Side-chain changes in a nanobody modelled against a Paenibacillus oxidoreductase

A phenylalanine on a strand, with largely nonpolar helices and several loops nearby, marked the site studied here. The target was an SDR family oxidoreductase from Paenibacillus, possibly a single domain of it, and the binder was a 122-residue nanobody. All structures and changes in binding were computed, and none was measured.

Target sequence: MAFERFGRIDVLINGATYGAGYGKLGTVAAMSDEDWFKGVDGAAGTAFRCIREVLPYFEQGGGGSIVNFASMYGSVSPDPRIYGDSGANNPVNYGAGKAAVIQLTKYCAGHLSDKNIRVNCVSPGPFPNPAVQTDGAFLGELSRKTMLGRPGRAEELVGPVLLLASPASSYMTGANIVVDGGWTAW

Starting nanobody: DVQLVESGGGSVQAGGSLRLSCAASGRISSLNLVAWFRQAPGKEREFVVAIIIADGSTSYADSVKGRFTISVDNAKDTVYLQMNSLKPEDTAVYYCAAFRINLDNYDVRFYWGLGTQVTVSS

Residues were numbered sequentially along each chain, without an antibody numbering scheme. In the starting model, the nanobody's CDR3 reached that phenylalanine, target F69, as well as target I13, the loop residues F127 and N129, and helical residues from A154 to L162. A script chose the mutations, and each mutant was built on and compared with the working design, the best sequence up to that point.

Binding after F99I, in CDR3, was predicted to be stronger. The phenylalanine had rested on target V158 and V161; isoleucine kept both and also met L162. Its branched aliphatic shape presumably fitted this nonpolar helical surface better than a flat ring. The mutant became the working design.

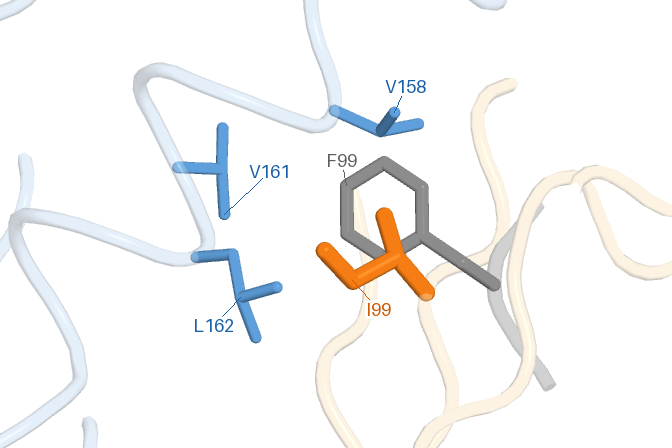
F99I beside target V158, V161 and L162, with the old side chain gray, the new one orange and target residues blue. Each close-up shows one of several predicted models, with close polar atoms joined by dashes; the text goes by what most predictions agree on, which may be fewer bonds.

The predicted outcome of L33F/I99V was a large loss, and the complex could not be modelled reliably. L33, in CDR1, had shared target V158 and L162 with I99. One side chain grew while the other shrank, and either change could have spoiled the fit.

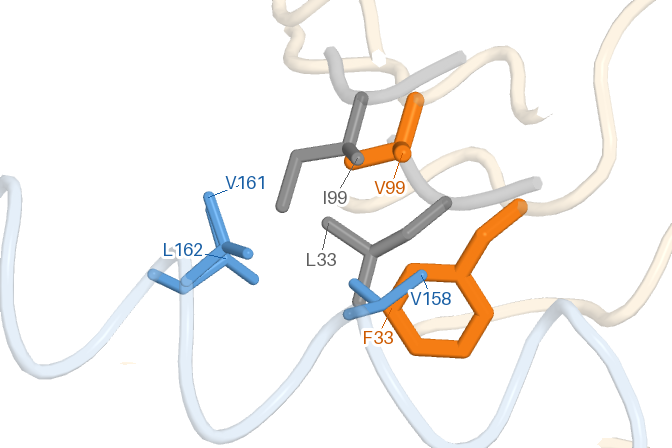
L33F/I99V with target V158, V161 and L162.

The model placed N105T below the working design. Asparagine and threonine at this CDR3 position both only grazed target G15, A16 and T17, so the contacts did not explain the decline.

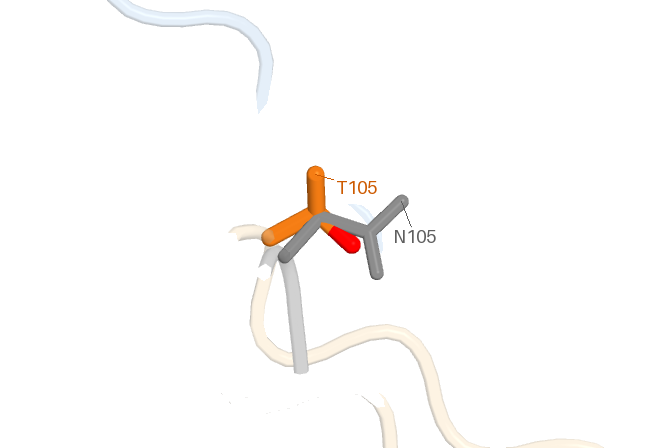
N105T, with no target residue near enough to be drawn.

For I99L, the computed result was a loss. Leucine held target V158 and V161 but, like the original phenylalanine, missed L162. Since leucine and isoleucine are isomers, the position of the branch seemed to matter more than volume.

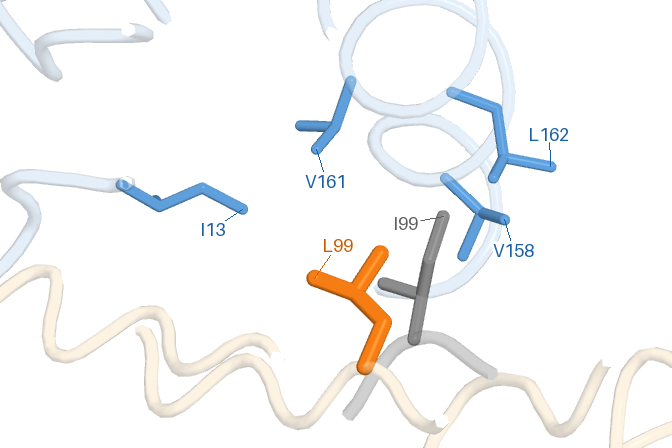
I99L with target I13, V158, V161 and L162.

According to the model, I101L likely diminished binding. Both side chains at this CDR3 position lay against target A154 and L157, and nanobody N32 even gained contact with target V158. The contacts offered no reason for the preference for isoleucine.

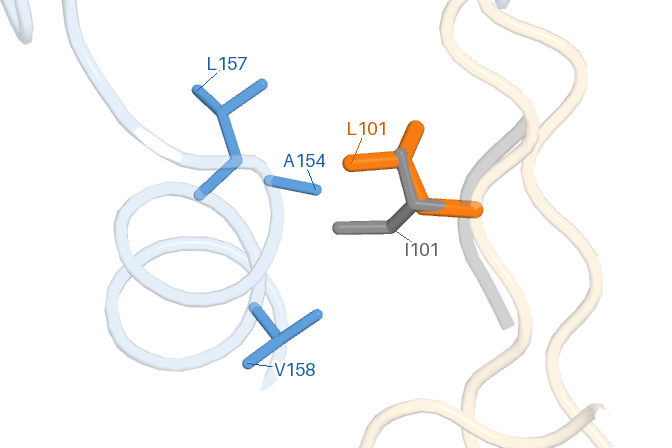
I101L with target A154, L157 and V158.

The I99S mutant was expected to bind far less strongly, and no dependable arrangement of the complex emerged. Small, polar serine probably could not cover target V158, V161 and L162 as isoleucine had.

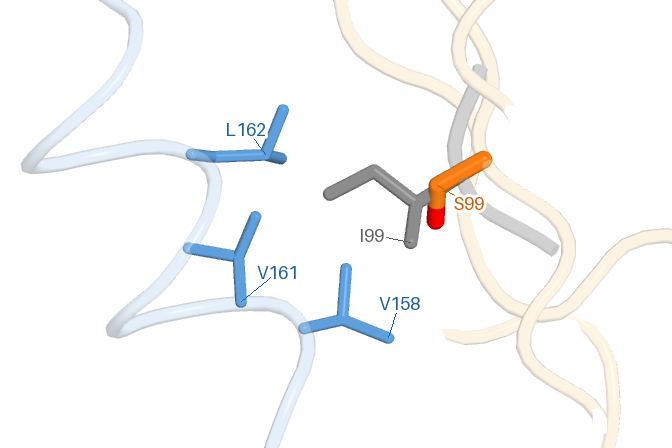
I99S with target V158, V161 and L162.

Binding after I99L/L103Q/D107Y was predicted to be much weaker, with the nanobody's placement uncertain. Of these CDR3 residues, L103 had nestled against target F127, N129 and A154, whereas D107 had no consistent partner. I99L had already been unfavorable alone, and a polar amide at 103 may have added to the cost, but the contributions could not be separated.

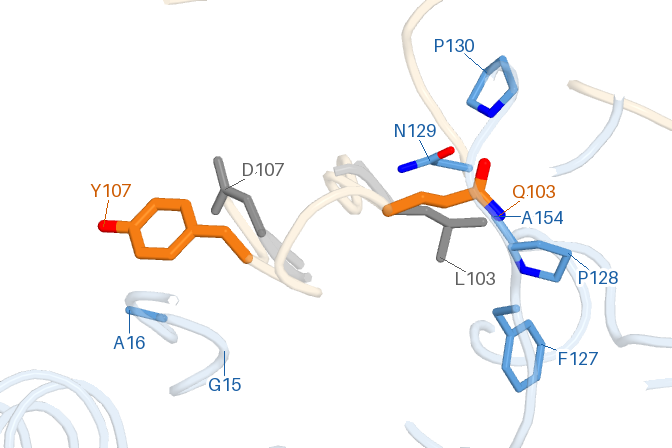
L103Q and D107Y with nearby target residues, including F127, N129 and A154.

The modelled effect of L103F/D104E/R109G was a severe loss that left no trustworthy complex. D104 had only brushed target N129 and P130, and R109 had done the same at the target's N-terminus and I13. L103 was the most engaged of the three, although a glycine could also have loosened CDR3.

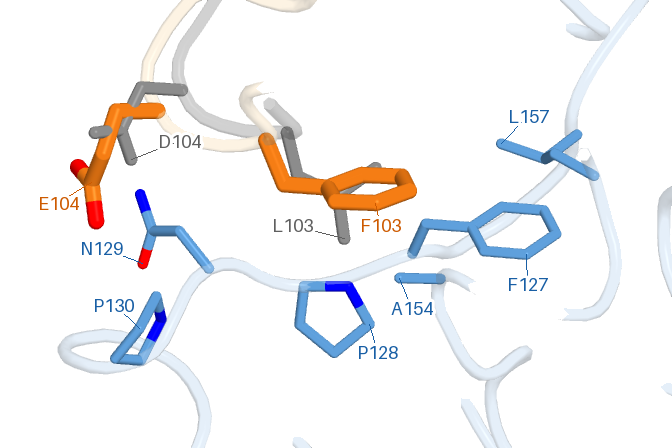
L103F and D104E with nearby target residues, including F127, N129, P130 and A154.

L103D ranked far below the working design in the predictions, and its position on the target was unresolved. Aspartate would have put a charge against the ring of target F127 and the methyl group of A154, neither of which could readily compensate it for lost water.

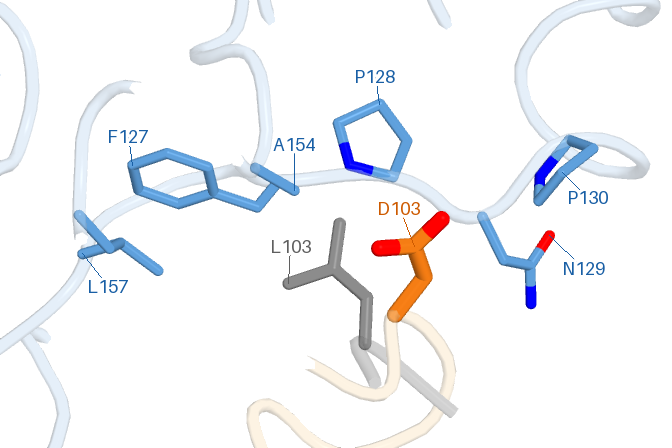
L103D with nearby target residues, including F127, N129 and A154.

Relative to the working design, D104A/R109H/F110W gave a large computed loss and no credible binding geometry. F110, in CDR3, had lain on target I13 and A165, while the other two residues were peripheral. Tryptophan may have been too bulky there, but it was not tested alone.

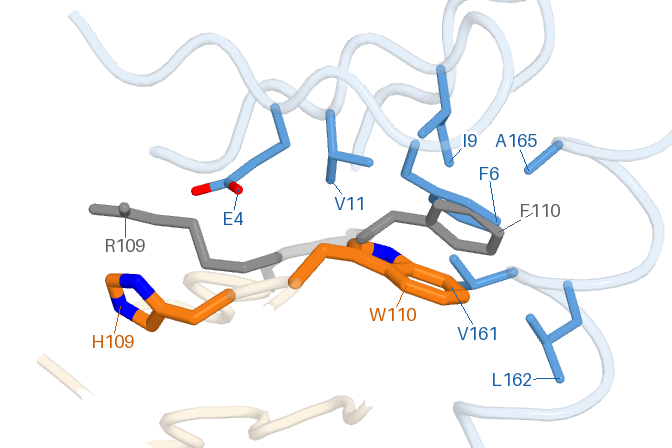
F110W and R109H with nearby target residues, including F6, V11, L162 and A165.

The model indicated that L103F likely diminished binding greatly, and it could not settle on a complex. This mutation was therefore sufficient for a loss like that of the earlier triple mutant containing it. Phenylalanine is nonpolar, so the space beside target F127, N129 and A154 appeared to select for shape as well.

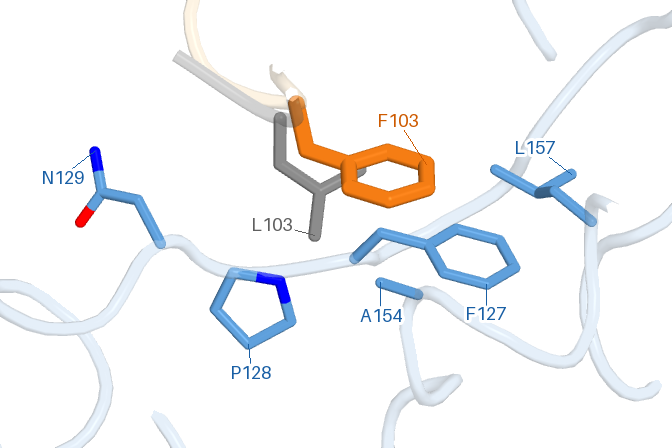
L103F with target F127, P128, N129, A154 and L157.

The L103S mutant was predicted to bind far less strongly and could not be placed with confidence. Serine presumably left the space beside target F127 and A154 unfilled. Together, the charged, aromatic and small replacements suggested a need for a medium-sized aliphatic side chain.

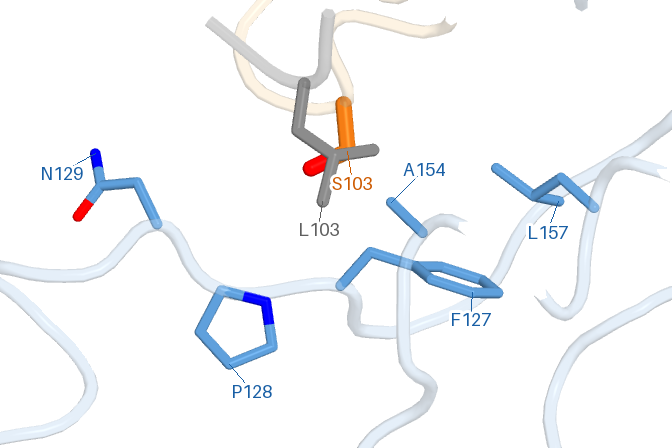
L103S with target F127, P128, N129, A154 and L157.

Predicted binding after I52F/N105T/Y106W was stronger. In CDR3, Y106 had contacted target F69 and P124; tryptophan kept these, added F127 and L157, and formed a backbone-to-backbone hydrogen bond with target A16. In CDR2, F52 pressed against target E155 and V158, which isoleucine had only skimmed, while T105 remained marginal. The broad indole plausibly suited its nonpolar surroundings, but the gain could be assigned only to the combination. All three mutations entered the working design.

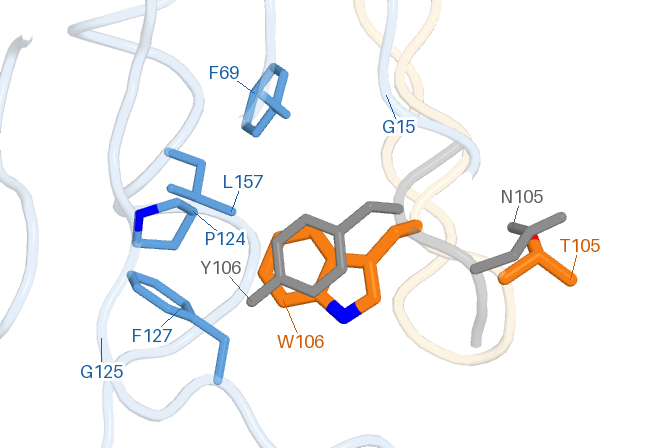
Y106W and N105T with nearby target residues, including F69, P124, F127 and L157.

The predicted outcome of A54I/D104S was an improvement. In CDR2, isoleucine turned a glancing contact with target E155 into a closer one, and S104, like the aspartate, stayed at the fringe of target N129 and P130. Elsewhere, nanobody Q3 met target F6 and nanobody V108 met target V161. Either the added packing or the removed charge might have helped, and both mutations were carried forward.

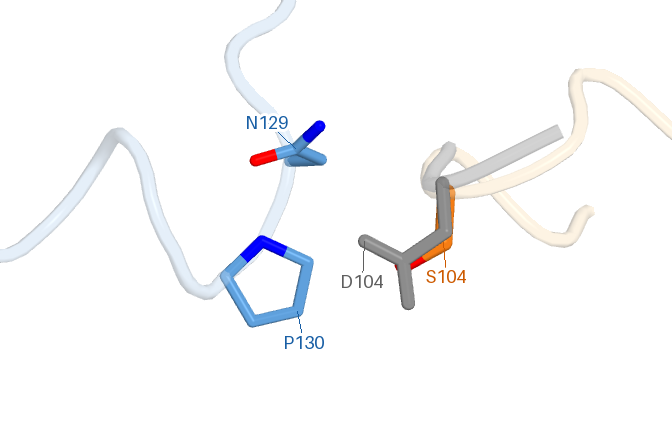
D104S with target N129 and P130.

The model placed F52I, a return to the starting residue, above the working design. Isoleucine kept target E155 but gave up V158. Nanobody L33 and L114 gained target L162 and R5, respectively, while nanobody I101 and V108 lost target V158 and V161. This exchange suggested a small shift in how the nanobody sat, without clearly explaining the gain. The ring at 52 was evidently unnecessary in this background, and the reversion was kept.

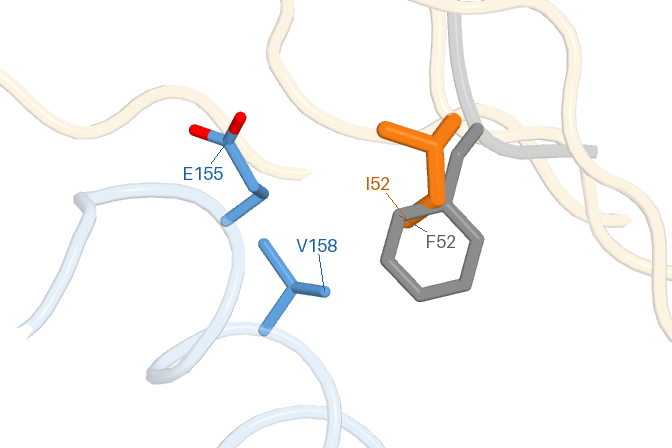
F52I with target E155 and V158.

For W106F/R109K, the computed result was a large loss with no reliable model of the complex. R109 had been in only faint contact with target I13, whereas W106 had spanned target F69, P124, F127 and L157. A smaller ring may have covered too little, although an effect of the lysine could not be excluded.

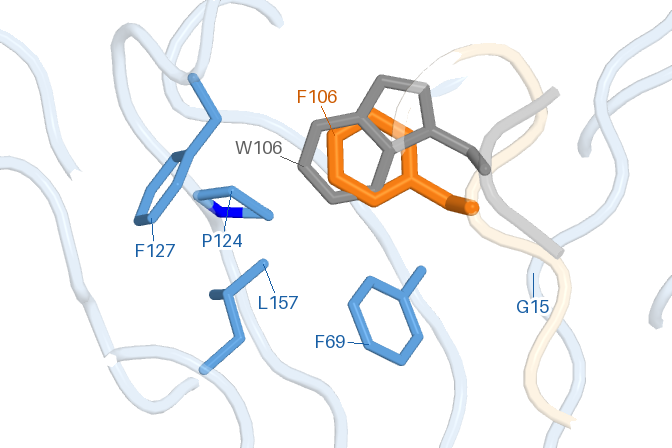
W106F with target G15, F69, P124, F127 and L157.

According to the model, T105R/W106I likely weakened binding sharply. R105 found no stable partner, and I106 merely skirted target G15, A16 and Y94, without the tryptophan's packing or backbone hydrogen bond. Nanobody I52, F110 and L114 also lost contacts. New ones appeared, including a salt bridge from nanobody R45 to target D10, but did not compensate. The pattern suggested that the interface had shifted, though neither mutation was isolated.

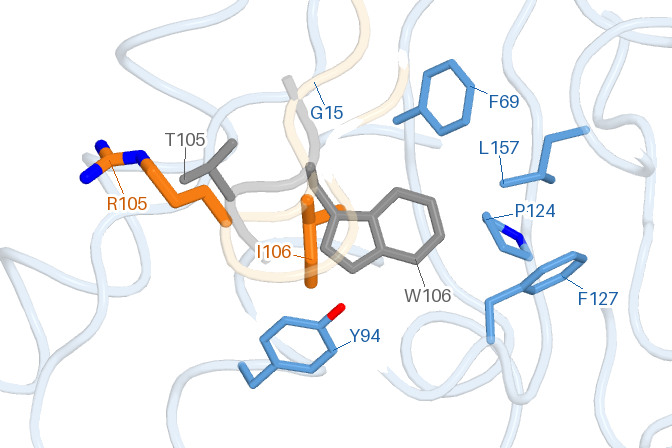
W106I and T105R with nearby target residues, including F69, Y94, P124 and F127.

The L33Y mutant was expected to bind far less strongly, and its orientation on the target was uncertain. Leucine had fitted against target V158 and L162, where a larger ring with a hydroxyl group was probably hard to accommodate. This agreed with the earlier mutant containing L33F.

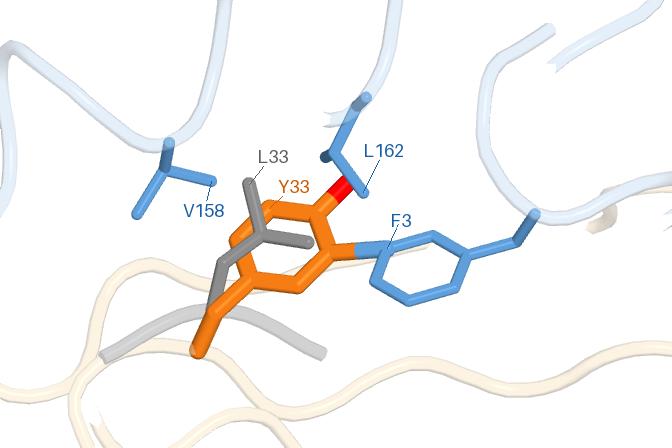
L33Y with target F3, V158 and L162.

The best design overall was the one obtained after the reversion at position 52, and it differed from the start by A54I/F99I/D104S/N105T/Y106W. Its predicted binding was far better than that of the starting nanobody, and its interface was modelled with confidence.

Final nanobody: DVQLVESGGGSVQAGGSLRLSCAASGRISSLNLVAWFRQAPGKEREFVVAIIIIDGSTSYADSVKGRFTISVDNAKDTVYLQMNSLKPEDTAVYYCAAIRINLSTWDVRFYWGLGTQVTVSS

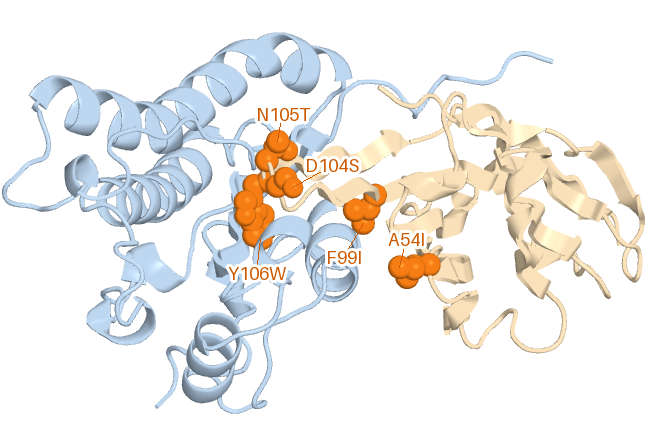
The final complex, with the target pale blue, the nanobody pale orange and the side chains that differ from the start as orange spheres.

The predictions favored a largely nonpolar binder surface of closely matched shapes. On the target's helical face from A154 to L162, they favored nanobody isoleucines at 99 and 101 and leucine at 33, with isoleucine at 52 beside target E155. Leucine at 103 suited target F127, N129 and A154. Tryptophan at 106 covered target F69, P124, F127 and L157, although it was never varied alone. Nanobody V108 and F110 extended this surface over target I13, and framework F37 and F47 met target L162. Polar contacts included the backbone hydrogen bond from nanobody W106 to target A16 and a hydrogen bond from nanobody W112 to target D10.

The predictions disfavored small polar residues at 99 and 103, aspartate at 103, aromatic rings at 33, 99 and 103, and even leucine in place of isoleucine at 99 or 101. Less certainly, because other mutations accompanied them, they also argued against shrinking W106 or enlarging F110.